The target is thiamine phosphate synthase from Weissella confusa.

Target sequence: MTFKAEQLASTLVIGSQYVDDVAGFVAQAVKAGVSMVILNEAQLTGVEKQNLAEYIRDVTRTADVAFMIADDVALAAAVGADGVYITAIVTK

Starting minibinder sequence: DTYPKHTFVFPLEDNVYLYIDAIPDGDNIHIKVIVKDEDDPDEEFEESETLKQHPDALNNILIELMHPENIKIIQSMADKAYEKYLKKKAAKQ

All structures and binding outcomes described here are computed, not measured.

Once M66Y/Q75H is in the starting sequence, predicted affinity is far lower. In the binder's first helix, M66 rests against target A9 and T11; the bulkier tyrosine gains a backbone hydrogen bond to A9 but loses T11. In the second helix, H75 still touches target A5 but lacks the glutamine's hydrogen bonds to the backbone of target F3 and A5. Either mutation could be responsible, and the starting design remains the template.

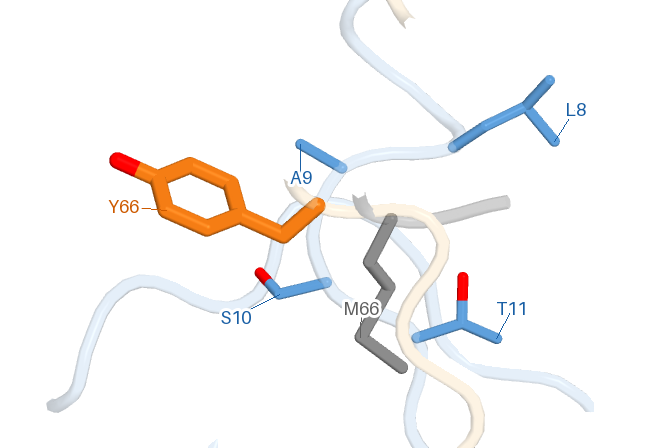
M66Y beside target L8, A9, S10 and T11, with the old side chain gray, the new one orange and target residues blue. In every panel, a dashed line is a polar contact in that particular model; the text follows the consensus of the predictions, so the two can differ.

According to the structural model, P4E increases binding to the target. Position 4 lies in the binder's first strand, which pairs with a target strand. Proline only grazes target A88 and I89, whereas glutamate settles against I89 and probably suits the extended backbone better. P4E joins the template.

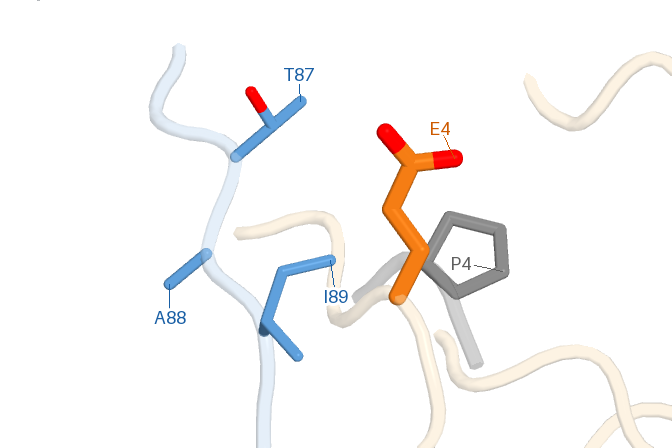
P4E beside target T87, A88 and I89.

As a result of K5H, predicted affinity toward the target falls. Histidine keeps this strand position's backbone hydrogen bond to target A88 and its contact with target V90, and adds packing against A88. However, binder E4 loses target I89, which may outweigh the addition. The template keeps K5.

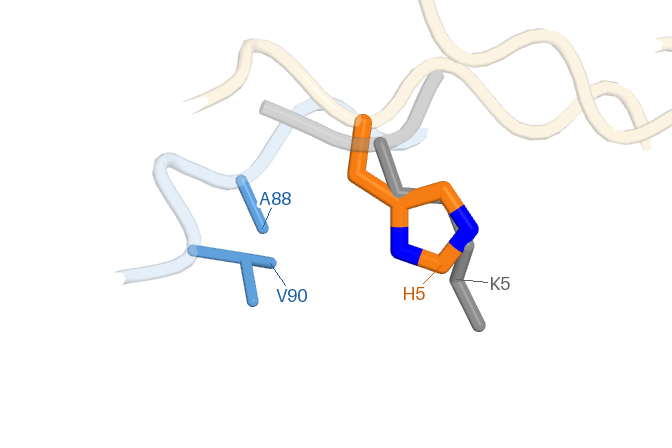
K5H beside target A88 and V90.

Once V9I/Q75D is in place, affinity is expected to be much lower. Binder I9 preserves the strand's hydrogen bond to target V84. D75 bonds to the backbone of target A5 but no longer to F3, plausibly because aspartate is shorter than glutamine and cannot donate a hydrogen bond. The binder's first helix also rearranges its contacts, with I61 and I63 forming backbone bonds to target V13 and T11. Neither mutation is kept.

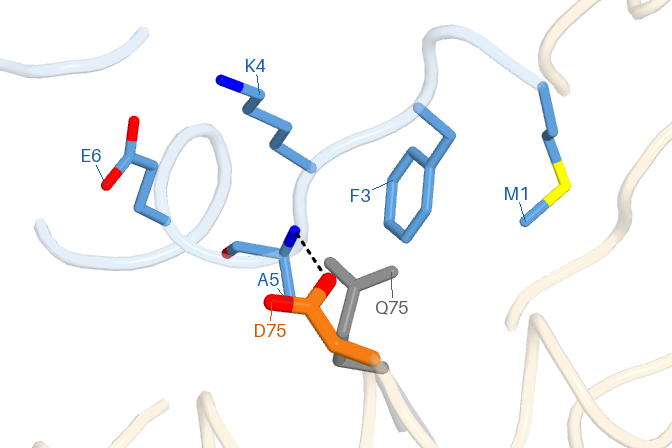
Q75D beside target M1, F3, K4, A5 and E6.

In the structural model, A78P/Y82F greatly decreases binding. Both positions in the binder's second helix touch target M1 beforehand, and neither does afterward, although P78 retains target F3. Proline may distort the helix, but its effect cannot be separated from that of removing the tyrosine hydroxyl. The template stands.

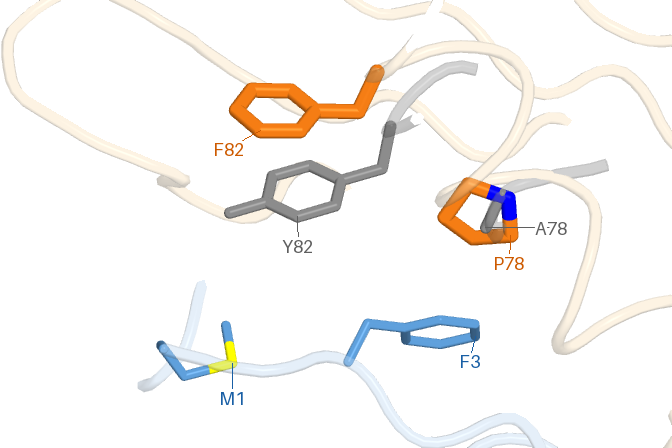
A78P/Y82F with target M1 and F3.

With D1S, predicted affinity is neither appreciably gained nor lost. The binder's first residue hydrogen-bonds to target K92 through its backbone, which serine does too. D1 stays.

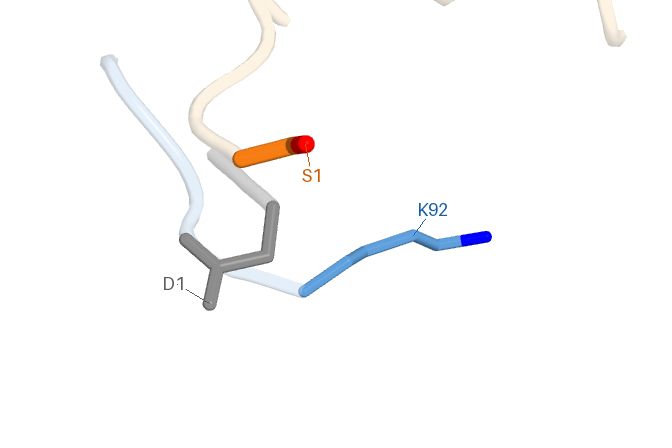
D1S beside target K92.

Once K5H/L62F is in the sequence, computed affinity is higher. H5 preserves the lysine's contacts with target A88 and V90. In the first helix, L62 touches only target Y85, while the larger phenylalanine also reaches target T11, V13 and I38, though binder M66 loses its contacts. Since K5H alone is unfavorable on the same template, the gain likely comes from F62 covering this largely nonpolar patch. Both mutations enter the template.

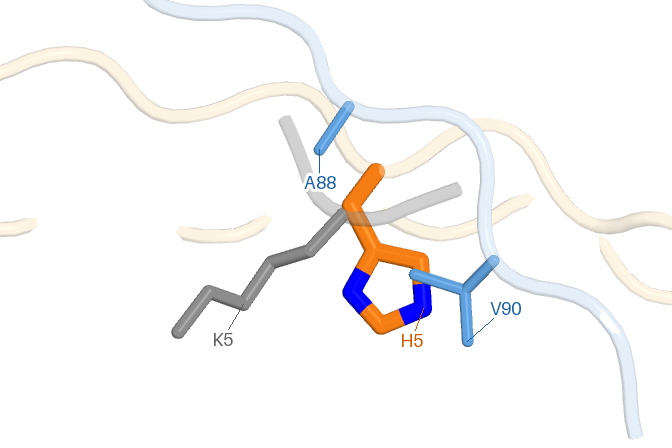
K5H beside target A88 and V90.

According to the model, F8I/F10N sharply decreases binding. In the template's first strand, F8 lies against target L8, M68 and Y85, and F10 against target F3, Q7, M36 and M68. The mutant cannot be placed reliably on the target, so its contacts are unknown. Removing both rings presumably strips away too much hydrophobic packing, and the design is dropped.

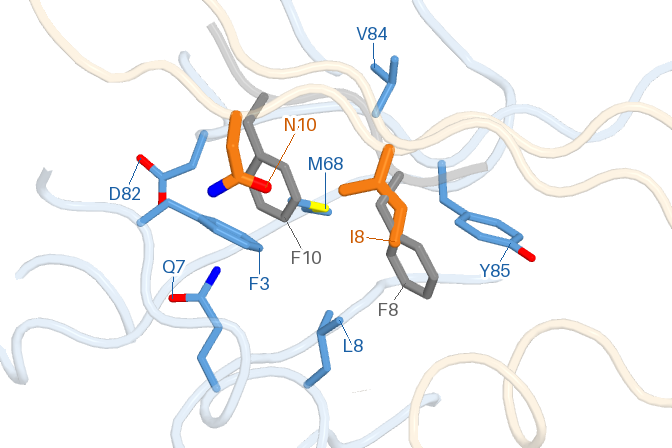
F8I/F10N with target F3, Q7, L8, M68 and Y85.

Following E49V, predicted affinity stays about the same. Neither side chain at this position in the binder's fourth strand makes lasting contact with the target. The template keeps E49.

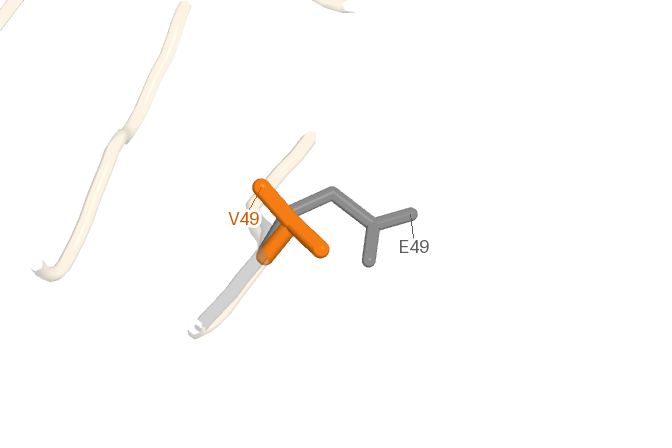
E49V, with no target residue near enough to draw.

Once F10I is introduced, affinity is expected to be essentially unchanged. Isoleucine holds on to target F3 and M68 while giving up Q7 and M36, suggesting that a smaller hydrophobic side chain suffices here. The template retains F10.

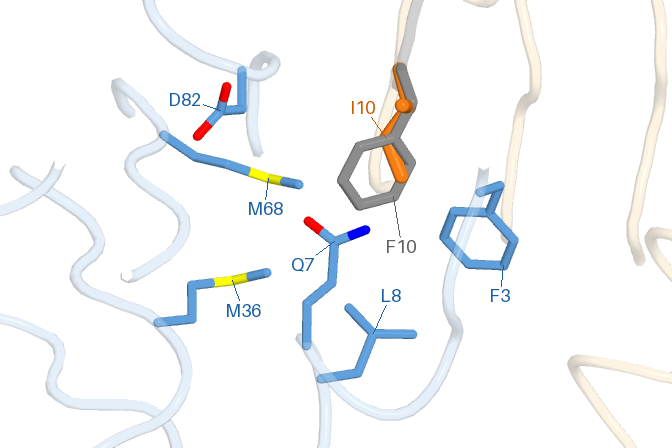
F10I with target F3, Q7, L8, M36 and M68.

The structural model indicates that Y3M/H5V increases binding. Both strand positions keep their backbone hydrogen bonds. Binder M3 touches target K92, as tyrosine does, and also packs against target V90, which V5 contacts in place of histidine. Elsewhere, binder D25 regains a salt bridge to target K92, and binder D1 and H6 add packing against target K92 and Y85, respectively. Flexible methionine and strand-favoring valine plausibly suit the nonpolar V90, though their shares are unresolved. Both are carried forward.

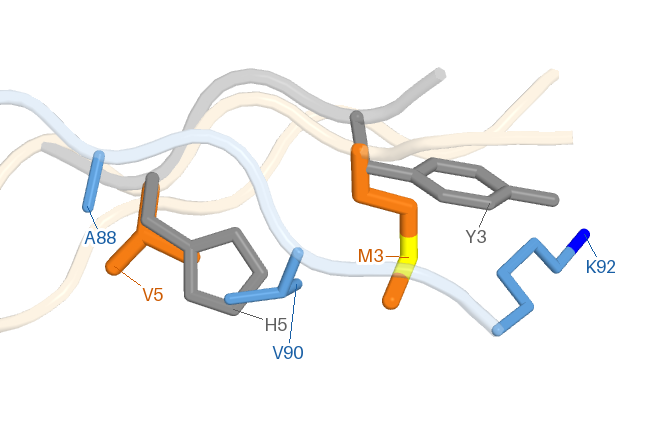
Y3M/H5V beside target A88, V90 and K92.

As a result of F62Y/L65H, some predicted affinity is lost. The first helix sits differently: Y62 leaves the phenylalanine's patch for target Y18, V19 and F25, and forms a backbone bond to target V13. H65 meets target S10, whereas leucine only brushes target L8 and A9. The added hydroxyl may fit the original patch poorly, but H65 could also drive the shift. The template is unchanged.

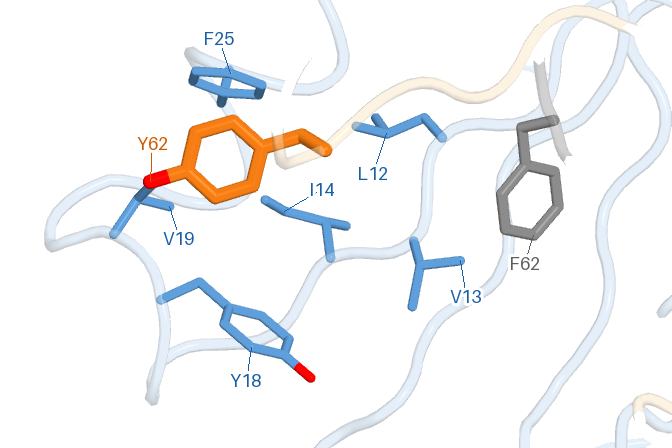
F62Y, with the old binder laid onto the new pose, near target V13, Y18, V19 and F25.

Once D1E is in the sequence, predicted affinity is far lower. Glutamate keeps the backbone bond to target K92 but loses the packing against it. Binder M3 and H6 lose packing against target V90 and Y85, and binder I61 and I63 again bond to the target backbone. The local contacts do not explain so large an effect from one extra methylene. D1 is retained.

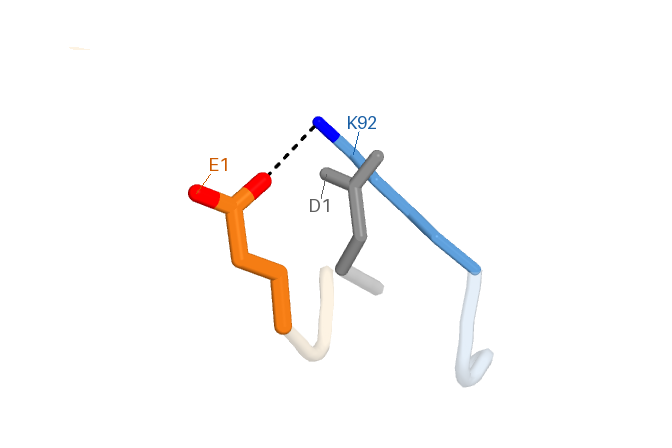
D1E beside target K92.

According to the model, D1N/P11V strongly decreases binding. N1 likewise keeps only the backbone bond to target K92. At the strand's other end, P11 scarcely reaches target D82 and G83, while valine gains a backbone bond to D82. Yet the packing losses and first-helix bonds seen with D1E recur, suggesting a similarly altered fit. Neither mutation is adopted.

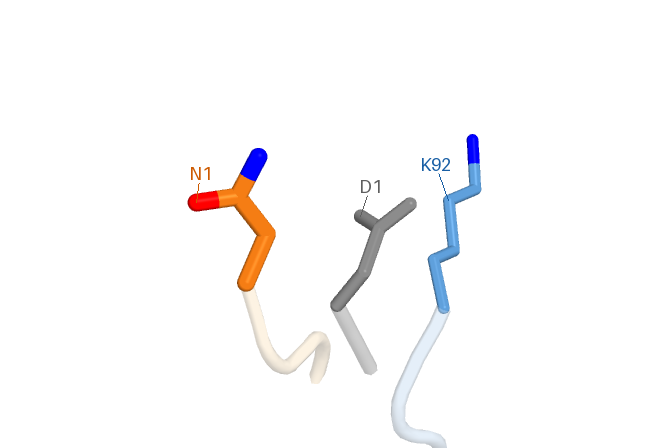
D1N beside target K92.

As a result of E4Q, much predicted affinity is lost. Glutamine gives up target I89 and only skims target T87 and A88. Binder H6 loses packing against target Y85 and T87, and binder F62 loses target V13 as the I61 and I63 backbone bonds reappear. This small chemical change seems to disturb both strand and helix, so E4 stays.

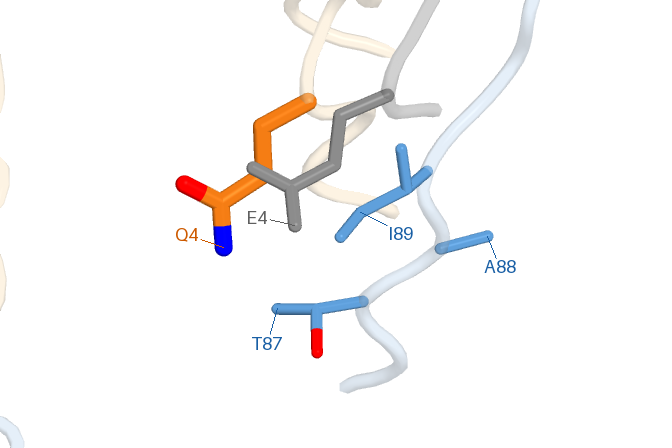
E4Q beside target T87, A88 and I89.

Once V9P/I71T is present, computed affinity is much lower, and no dependable bound arrangement emerges. In the template, V9 pairs with the backbone of target V84, and I71 in the second helix nestles against target A5, E6, L8 and A9. Proline lacks the amide hydrogen used in strand pairing, and threonine is smaller and more polar than isoleucine, so either could do the damage. Both are discarded.

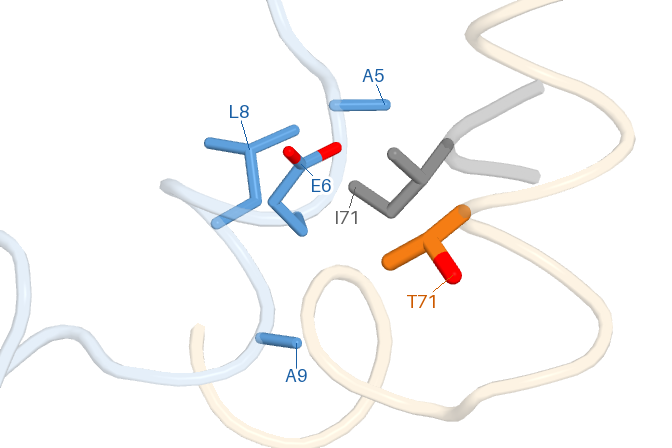
I71T with target A5, E6, L8 and A9.

According to the structural model, E4R leaves binding largely unaffected. Arginine lies against target I89 as glutamate does, despite its opposite charge. Proline and glutamine both lack this packing and fare worse, so the contact may matter more than the sign of the charge. The template keeps E4.

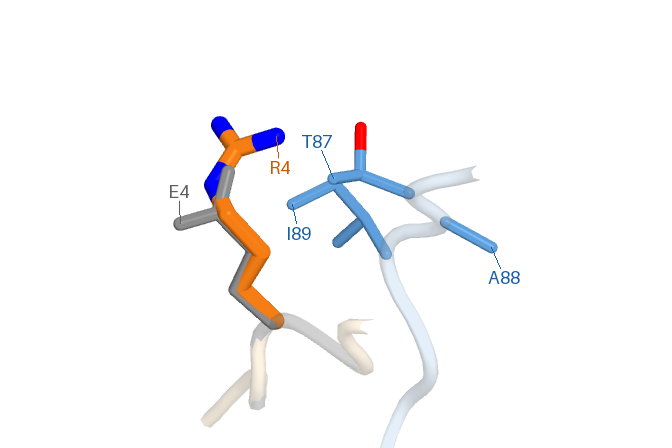
E4R beside target T87, A88 and I89.

The best design carries Y3M/P4E/K5V/L62F relative to the start. It is predicted to bind far better than the starting design, and its interface is modelled with confidence.

Final sequence: DTMEVHTFVFPLEDNVYLYIDAIPDGDNIHIKVIVKDEDDPDEEFEESETLKQHPDALNNIFIELMHPENIKIIQSMADKAYEKYLKKKAAKQ

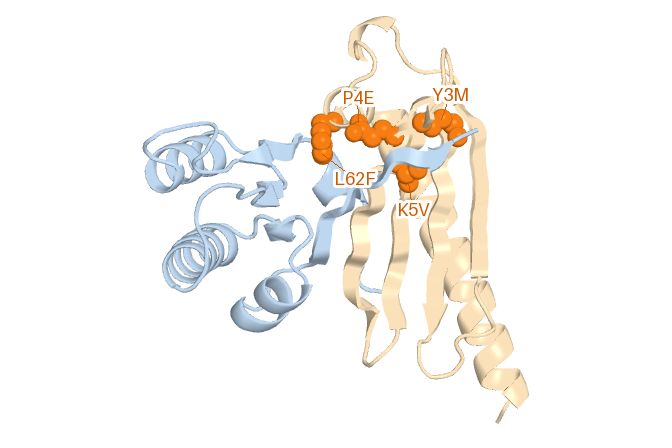
The whole final complex, with the target pale blue, the binder pale orange and side chains that differ from the start as orange spheres.

The predictions favor a binder whose positions 1, 3, 5, 7 and 9 pair through the backbone with target K92, V90, A88, I86 and V84. Along this strand, they favor methionine at 3 together with valine at 5 around target V90, and glutamate or arginine at 4 against target I89. Binder F8 and F10 cover the hydrophobic surface around target M68, with isoleucine tolerated at 10. In the binder's helices, the preferred arrangement places F62 against target T11, V13, I38 and Y85, nonpolar I71 against the target's N-terminal helix, the Q75 amide on the backbone of target F3 and A5, and A78 and Y82 beside target F3 and M1.

The predictions disfavor glutamate at binder position 1 and proline or glutamine at 4. Paired mutations suggest, less directly, avoiding proline at 9 or 78, tyrosine at 62, replacement of Q75, and removal of both rings at 8 and 10. Extra hydrogen bonds are no guarantee of improvement: every design that adds backbone bonds between the binder's first helix and the target is predicted to bind more weakly.